Fitting a nanobody to L-2-amino-thiazoline-4-carboxylic acid hydrolase

The site on this hydrolase from Thermoproteota posed a problem of mixed chemistry. Its helices and loops set aliphatic and aromatic side chains among acidic and basic ones, so a binder had to cover greasy surface while accommodating the charges beside it. Every structure and outcome here was predicted by computation, and binding was never measured.

Target sequence: MAEGGGEQKRLDMRRLSWVRMYNAYFQAMVVEELVEQATKALGTDAAFRAVAEITRKGAMRGFKVLHEEARKAGVDLSGLSLREVLEYEVRCHSFAIEGMGVPFQLWERLEELEPGRRYALHAGRCNYAERVKRLPATCAVCLGFFSGILTRFGHDTRWVRSRERARQLCHLPPEQRPRYVVYRDPGTPLPQCRIVVERLECPDQQREGEG

Starting nanobody: QVQLQESGGGLVAAGGSLRLSCAASGNTLRIISMGWYRQAPGKERELVASIVLFRNLVYADSVKGRFTISRDNAKNTVYLAMASLKPEDTAVYYCAAAPAGFIIDFRRVLNDPDYWGQGTQVTVSS

Co-folded model of the target and the binder:
Amino acid sequence: MAEGGGEQKRLDMRRLSWVRMYNAYFQAMVVEELVEQATKALGTDAAFRAVAEITRKGAMRGFKVLHEEARKAGVDLSGLSLREVLEYEVRCHSFAIEGMGVPFQLWERLEELEPGRRYALHAGRCNYAERVKRLPATCAVCLGFFSGILTRFGHDTRWVRSRERARQLCHLPPEQRPRYVVYRDPGTPLPQCRIVVERLECPDQQREGEG
Amino acid sequence: QVQLQESGGGLVAAGGSLRLSCAASGNTLRIISMGWYRQAPGKERELVASIVLFRNLVYADSVKGRFTISRDNAKNTVYLAMASLKPEDTAVYYCAAAPAGFIIDFRRVLNDPDYWGQGTQVTVSS
Repeated sequence: MAEGGGEQKRLDMRRLSWVRMYNAYFQAMVVEELVEQATKALGTDAAFRAVAEITRKGAMRGFKVLHEEARKAGVDLSGLSLREVLEYEVRCHSFAIEGMGVPFQLWERLEELEPGRRYALHAGRCNYAERVKRLPATCAVCLGFFSGILTRFGHDTRWVRSRERARQLCHLPPEQRPRYVVYRDPGTPLPQCRIVVERLECPDQQREGEG
Repeated sequence: QVQLQESGGGLVAAGGSLRLSCAASGNTLRIISMGWYRQAPGKERELVASIVLFRNLVYADSVKGRFTISRDNAKNTVYLAMASLKPEDTAVYYCAAAPAGFIIDFRRVLNDPDYWGQGTQVTVSS
């Protein structure tokens, strides 16, 4: 290719346009219309569950494709730790990329609260803060997403509405329990957001050896 | 912008060893791969070794078992330990790095990284 660098740059700008269009479509369809229509049809609590499960399954399917493309390039994503998957999200979504637009949510910082067991992702400003006030099921988009991506990377994670509700998962047979739970920290006021990922600990569960 | 600074190149006898270092500075938060590429006279530049997404190591077949890539996360530095060097390893070695995007294209990340060092010469004498 006589203009390899120039041609590559033009192709990159066309990819950026497609990514920007896809991101705008995702926001309109998933964050706005799905949440609003599900809330109207089902009420907030049922909408939250529906939206979270839809976005969980969507994330799992989408990141299956990512894993397959990585393997074709000689990159094996299956060995990443929980911390590394969360760090991956920060590196991909920590600030706007000029020419690519803003991702559906920016995550500025990963906090390691308890290594291997408890982490928090911080956003100084939730892109959906005003919408969350009127349509609380909007938060299900992020919780579903994280539950799906972490699970795809080998860290079985389920969303819960609160840390207190995580104990309900302990009624499941041990082999059906997720390794981790994800929830929004209620102590962080909008427009800020803090998403916590932590190991599920049940009264009948031995703490050591899990990781 | 990210700046990459290589060091450790030089002249070495066949069978010998060298250790290259590459320090990254600037806006390194989004970097998801760092690695080494080489270009011998009259040949196209080729991947030697890369670390992608923290611990995923990729090596060219020609260097497997002889070269080891490693990283010091605290210093944003990658190293290439080269052992059992052969005359055909003679080349300019470049450090390169690629940032994350919303969608990671791993073939592009490995084949055409965005940031490049100035290169360091490695010469292996017969």

Residues were numbered sequentially along each chain, not by an antibody scheme. Each step mutated the working design, the best nanobody so far, and was compared with it.

Step 1 changed valine 52 to tryptophan in CDR2, with alanine 100 to aspartate and phenylalanine 102 to arginine in CDR3. The set was predicted to diminish binding sharply. Val52 had rested on target Val75, Ala100 on target Arg91 and Cys92, and Phe102 on target His93, Ile97, Met100 and Pro103. The variant could not be placed reliably, perhaps because bulk and charge had entered largely nonpolar contacts.

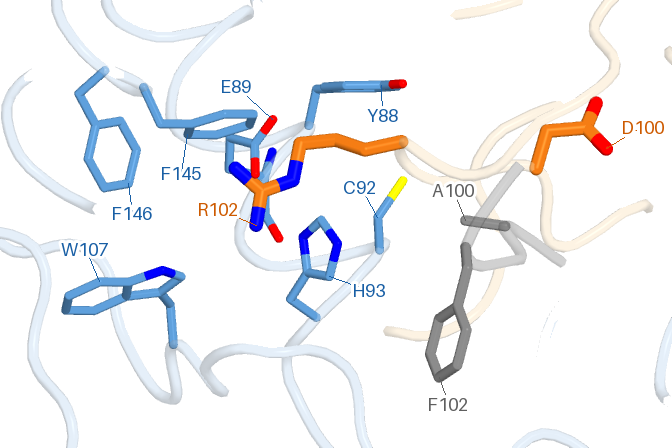
Phenylalanine 102 to arginine and alanine 100 to aspartate, laid onto the earlier pose near target Tyr88, Cys92 and His93, with old side chains gray, new ones orange and target residues blue. Each close-up shows one of several predicted models, with close polar atoms joined by dashes; the text counts only contacts that most of the models share.

Step 2 combined leucine 53 to phenylalanine, asparagine 56 to lysine and phenylalanine 106 to methionine, and it underperformed in silico. The pose shifted. Phe53 extended its reach from target Tyr88 to Leu77 and Leu80, and Lys56 hydrogen-bonded to the backbone of target Asp76 and Ser78. However, Met106 lost target Leu66 and Leu77, which the ring had covered, and picked up Glu69. The CDR2 gains apparently did not repay the losses elsewhere.

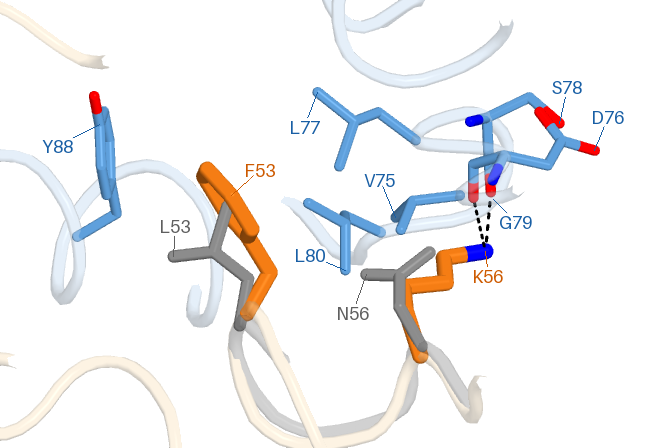
Asparagine 56 to lysine and leucine 53 to phenylalanine beside target Asp76, Leu77, Leu80 and Tyr88.

Step 3 took arginine 30 to glutamate in CDR1, phenylalanine 54 to leucine and arginine 55 to glutamine. Together these were computed to be strongly unfavorable, and no dependable complex emerged. Arg30 had bonded to the backbone of target Arg91, Phe54 had lain against target Glu84, Glu87, Tyr88 and Arg91, and Arg55 had formed a salt bridge with Glu84. Any of these losses could have mattered.

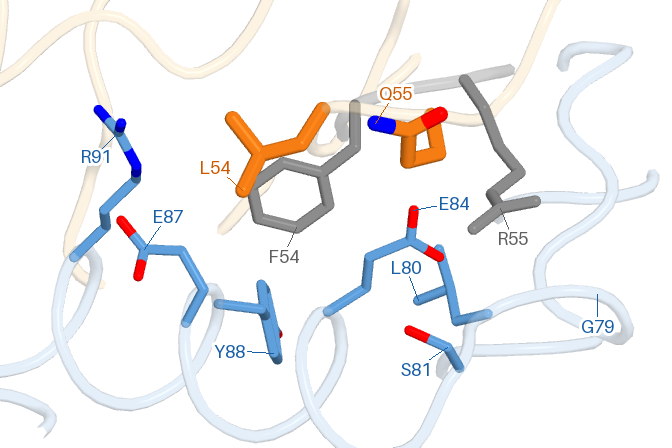
Phenylalanine 54 to leucine and arginine 55 to glutamine near target Glu84, Glu87, Tyr88 and Arg91.

In step 4, leucine 53 to valine came with aspartate 112 to serine and aspartate 114 to histidine in CDR3. This variant outperformed in silico and became the working design. Leu53 had met only target Tyr88, whereas Val53 also reached Leu77 and Leu80, and binder Asn56 settled against target Asp76. A compact side chain may have let CDR2 sit closer. Positions 112 and 114 made no lasting contact before or after, but removing their negative charges could also have contributed.

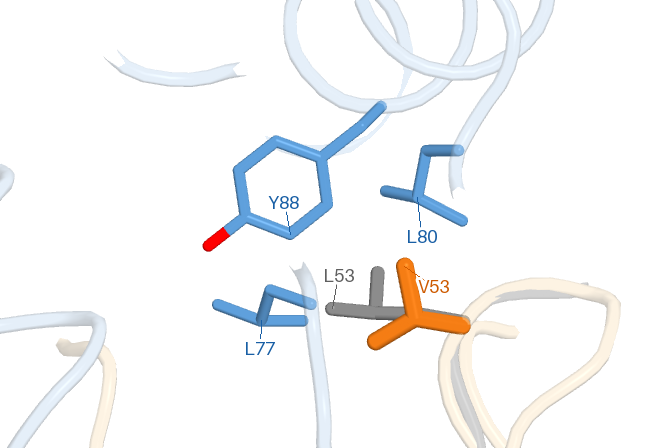
Leucine 53 to valine among target Leu77, Leu80 and Tyr88.

Step 5 changed arginine 30 to leucine, asparagine 56 to glutamine and isoleucine 104 to threonine, which together were expected to hurt. Leu30 only grazed target Phe95, where arginine had made fuller contact. The longer Gln56 lost the hydrogen bond to the backbone of target Asp76. Thr104 replaced nonpolar contact with target Tyr88 by a hydrogen bond, possibly a poor trade beside an aromatic ring.

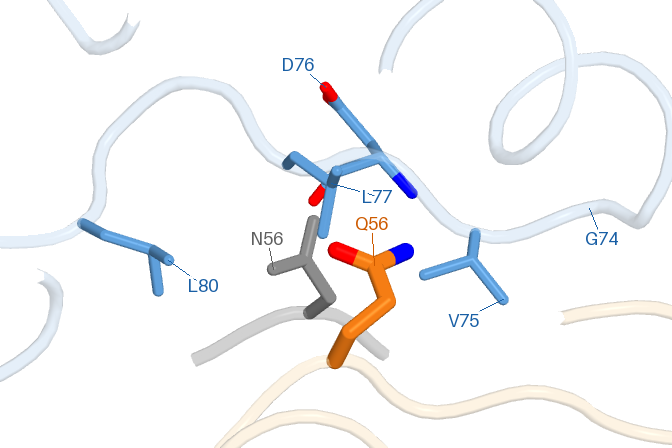
Asparagine 56 to glutamine beside target Val75 and Asp76.

Step 6 paired arginine 30 to phenylalanine with valine 52 to isoleucine and was predicted to diminish binding. Both positions kept their partners, target Phe95 and Val75 respectively. Binder Pro99 gained contact with target Phe95, while binder Arg55 left target Leu80. These small differences did not clearly explain the result.

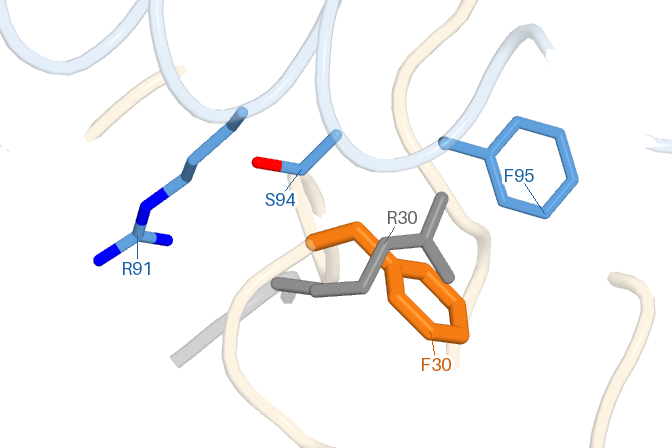
Arginine 30 to phenylalanine near target Arg91, Ser94 and Phe95.

Step 7, leucine 29 to serine with phenylalanine 54 to isoleucine, underperformed badly in silico. The backbone hydrogen bond from position 29 to target Arg91 faded to a glancing contact. Ile54 still met target Glu84, Glu87 and Arg91 but lost Tyr88, and binder Val53 slipped off target Leu80. A branched side chain probably could not replace the flat ring, although Ser29 may have shared the blame.

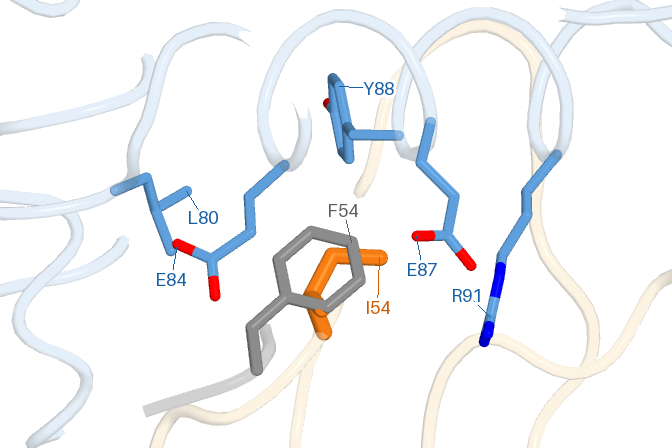
Phenylalanine 54 to isoleucine among target Glu84, Glu87, Tyr88 and Arg91.

Step 8 introduced valine 53 to phenylalanine, arginine 55 to threonine and isoleucine 103 to phenylalanine. The combination was expected to hurt severely, and its binding mode was unresolved. Threonine could not keep the salt bridge to target Glu84, and a ring may have crowded the space Val53 had filled among target Leu77, Leu80 and Tyr88. Ile103 had merely brushed target Val19, so its role was unclear.

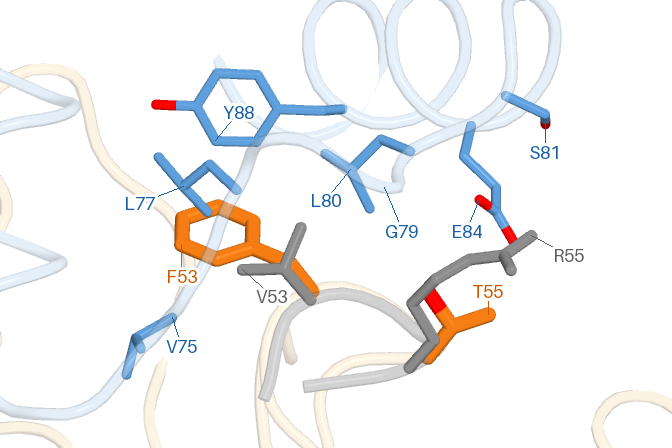
Valine 53 to phenylalanine and arginine 55 to threonine near target Leu77, Leu80, Glu84 and Tyr88.

For step 9, phenylalanine 102 to isoleucine and phenylalanine 106 to methionine were computed to be unfavorable. Ile102 kept target Phe104 and gained Ile97, but gave up Val19 and His93. Met106 held target Ala70 and Val75 while losing Leu66 and Leu77, as in step 2. The repetition suggested that a flexible chain covered this hydrophobic patch less well than a ring.

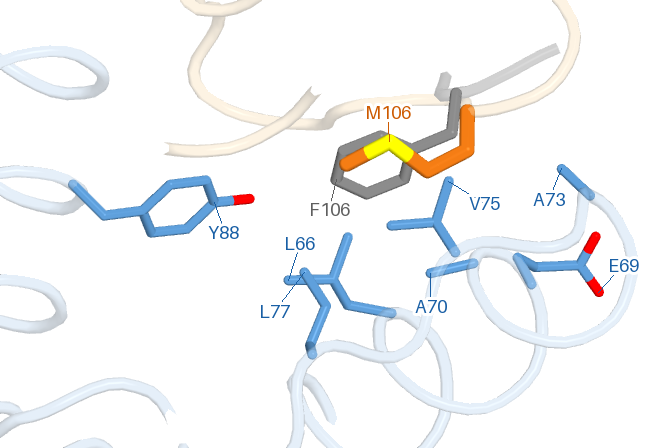
Phenylalanine 106 to methionine among target Leu66, Ala70, Val75 and Leu77.

Step 10 made arginine 30 to serine and isoleucine 103 to leucine, a pair that underperformed in silico. Ser30 still met target Phe95, and Leu103 stayed marginal, skimming target Val19 and now Met100. Binder Phe102 lost target Phe104, so the cost may have been indirect.

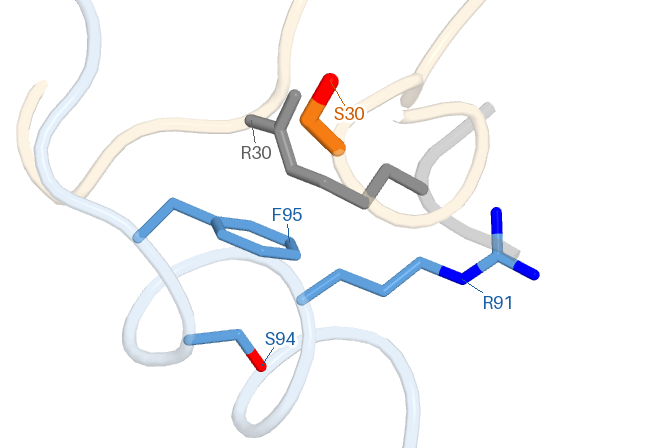
Arginine 30 to serine near target Ser94 and Phe95.

Step 11 brought arginine 30 to tryptophan, valine 58 to leucine and alanine 100 to leucine. Binding was predicted to diminish. In a shifted pose, Trp30 added target Gly99 to its Phe95 contact, and Leu58 firmed up a faint contact with target Gly74. Leu100, though, left target Arg91 and Cys92 and only grazed Tyr88, as if it were too large for the space alanine had occupied.

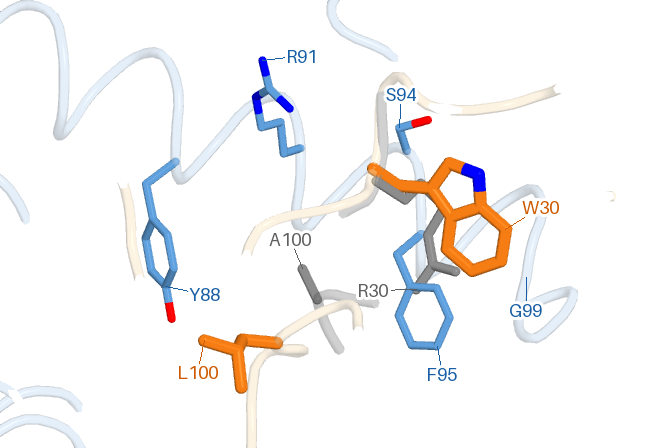
Arginine 30 to tryptophan and alanine 100 to leucine near target Tyr88, Arg91 and Phe95, with the old binder laid onto the new pose.

In step 12, isoleucine 32 to proline and phenylalanine 106 to leucine were computed to be highly unfavorable, leaving the nanobody's position uncertain. Ile32 had leaned on target Tyr88, and proline may have distorted CDR1. Leucine also offered less surface to target Leu66, Ala70, Val75 and Leu77 than phenylalanine had.

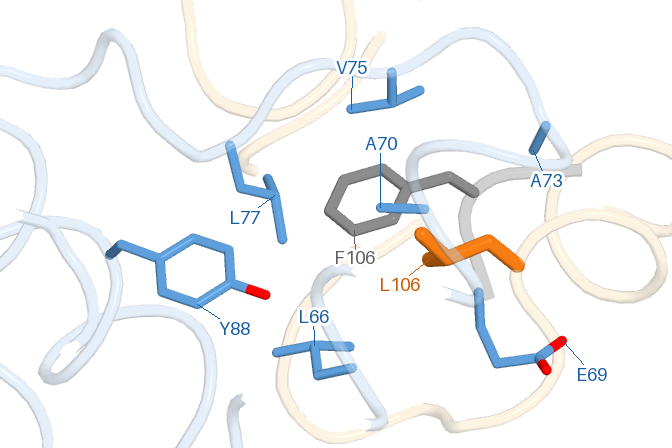
Phenylalanine 106 to leucine near target Leu66, Ala70, Val75 and Leu77.

Step 13 joined phenylalanine 102 to tyrosine with isoleucine 104 to leucine and was expected to hurt greatly. Phe102 had contacted target Val19, His93 and Phe104, but Tyr102 found no stable partner, and Leu104 kept only a weak hold on target Tyr88. An added hydroxyl or a moved branch was apparently enough to unseat this part of CDR3.

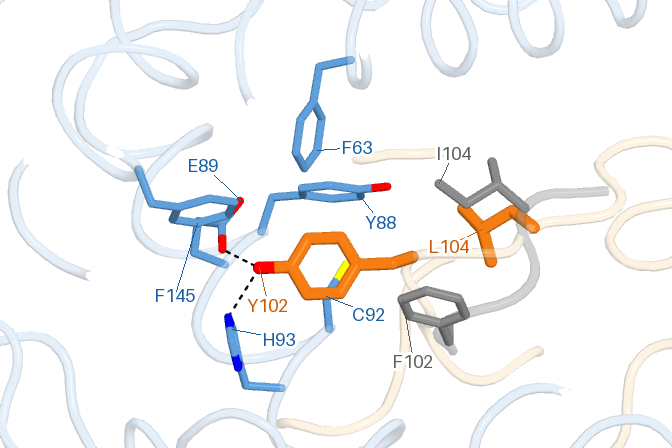
Phenylalanine 102 to tyrosine and isoleucine 104 to leucine near target Tyr88, Cys92 and His93, with the old binder laid onto the new pose.

Step 14, valine 52 to tryptophan plus phenylalanine 54 to tyrosine, was predicted to diminish binding drastically and gave no credible arrangement. As in step 1, tryptophan may have been too bulky beside target Val75. That possibility left open whether the hydroxyl of Tyr54 could fit near target Glu84 and Glu87.

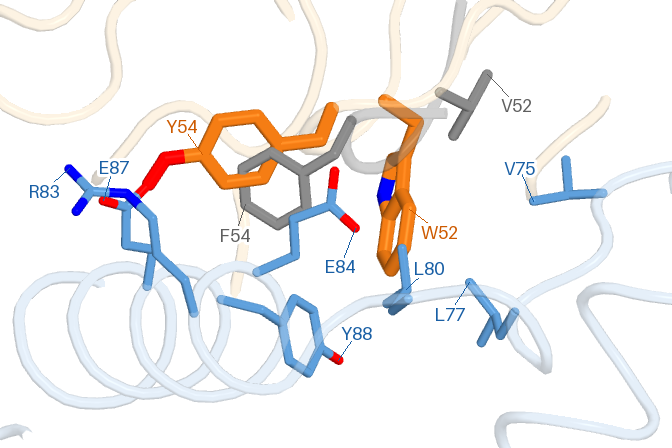
Phenylalanine 54 to tyrosine and valine 52 to tryptophan near target Val75, Glu84, Glu87 and Tyr88.

Step 15 changed arginine 30 to histidine and alanine 100 to glycine. The pair was predicted to boost binding and was carried into the working design. His30 kept the contact with target Phe95, while Gly100 only brushed target Arg91 and Cys92, where alanine had nestled. New contacts appeared nearby: binder Ile32 with target Arg91, binder Pro99 with target Ile97, and binder Phe102 with target Tyr22. Glycine may have let CDR3 resettle, but neither mutation was tested alone.

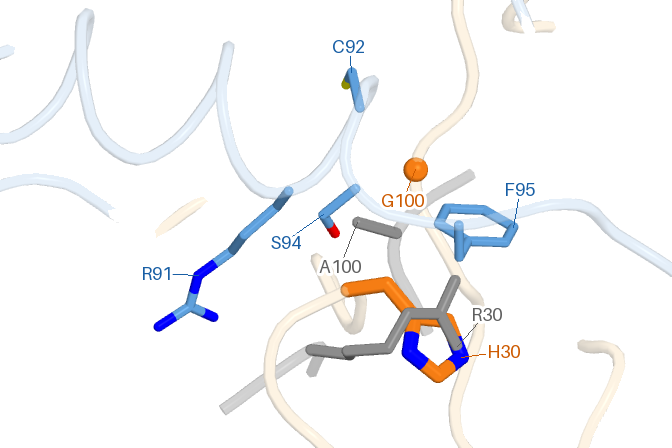
Arginine 30 to histidine and alanine 100 to glycine near target Arg91, Cys92 and Phe95.

Step 16 combined phenylalanine 54 to tryptophan, asparagine 56 to glutamine and leucine 110 to alanine. It underperformed heavily in silico, with no trustworthy pose. Tryptophan may have overfilled the space beside target Tyr88 and Arg91, and glutamine had already lost the bond to target Asp76 in step 5. Leu110 had only skimmed target Ala73 and Val75.

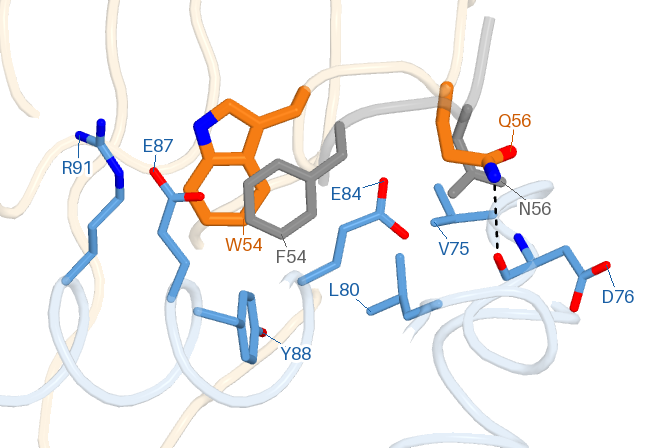
Phenylalanine 54 to tryptophan and asparagine 56 to glutamine near target Asp76, Glu84, Tyr88 and Arg91.

The best design overall came from step 15, carrying His30, Val53, Gly100, Ser112 and His114. It outperformed the starting nanobody in silico, although its modelled interface was only moderately certain.

Final nanobody: QVQLQESGGGLVAAGGSLRLSCAASGNTLHIISMGWYRQAPGKERELVASIVVFRNLVYADSVKGRFTISRDNAKNTVYLAMASLKPEDTAVYYCAAAPGGFIIDFRRVLNSPHYWGQGTQVTVSS

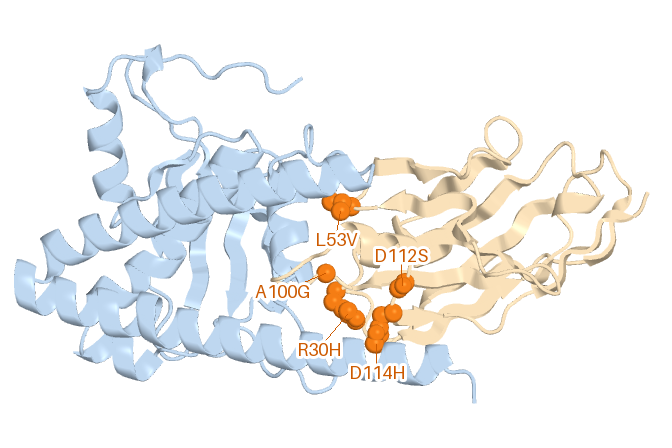
The whole final complex, with the target pale blue, the binder pale orange and side chains that differ from the start as orange spheres.

Because mutations always came in groups, the preferences at single positions remained inferences. The predictions favored three phenylalanines on the binder: Phe54 against target Glu84, Glu87, Tyr88 and Arg91, Phe102 against target Tyr22, His93 and Pro103, and Phe106 over target Leu66, Ala70, Val75 and Leu77. Around these they favored compact, branched side chains, with Val52 on target Val75, Val53 among target Leu77, Leu80 and Tyr88, and Ile104 on Tyr88. The preferred polar partners were binder Arg55 for target Glu84 and binder Asn56 for the backbone of target Asp76. Histidine 30 beside target Phe95 was favored together with glycine 100.

The predictions argued against replacing any of the three rings, even with another aromatic, and against removing the charge at binder position 55. They also disfavored adding bulk at binder positions 52, 53 and 100, or putting proline at position 32.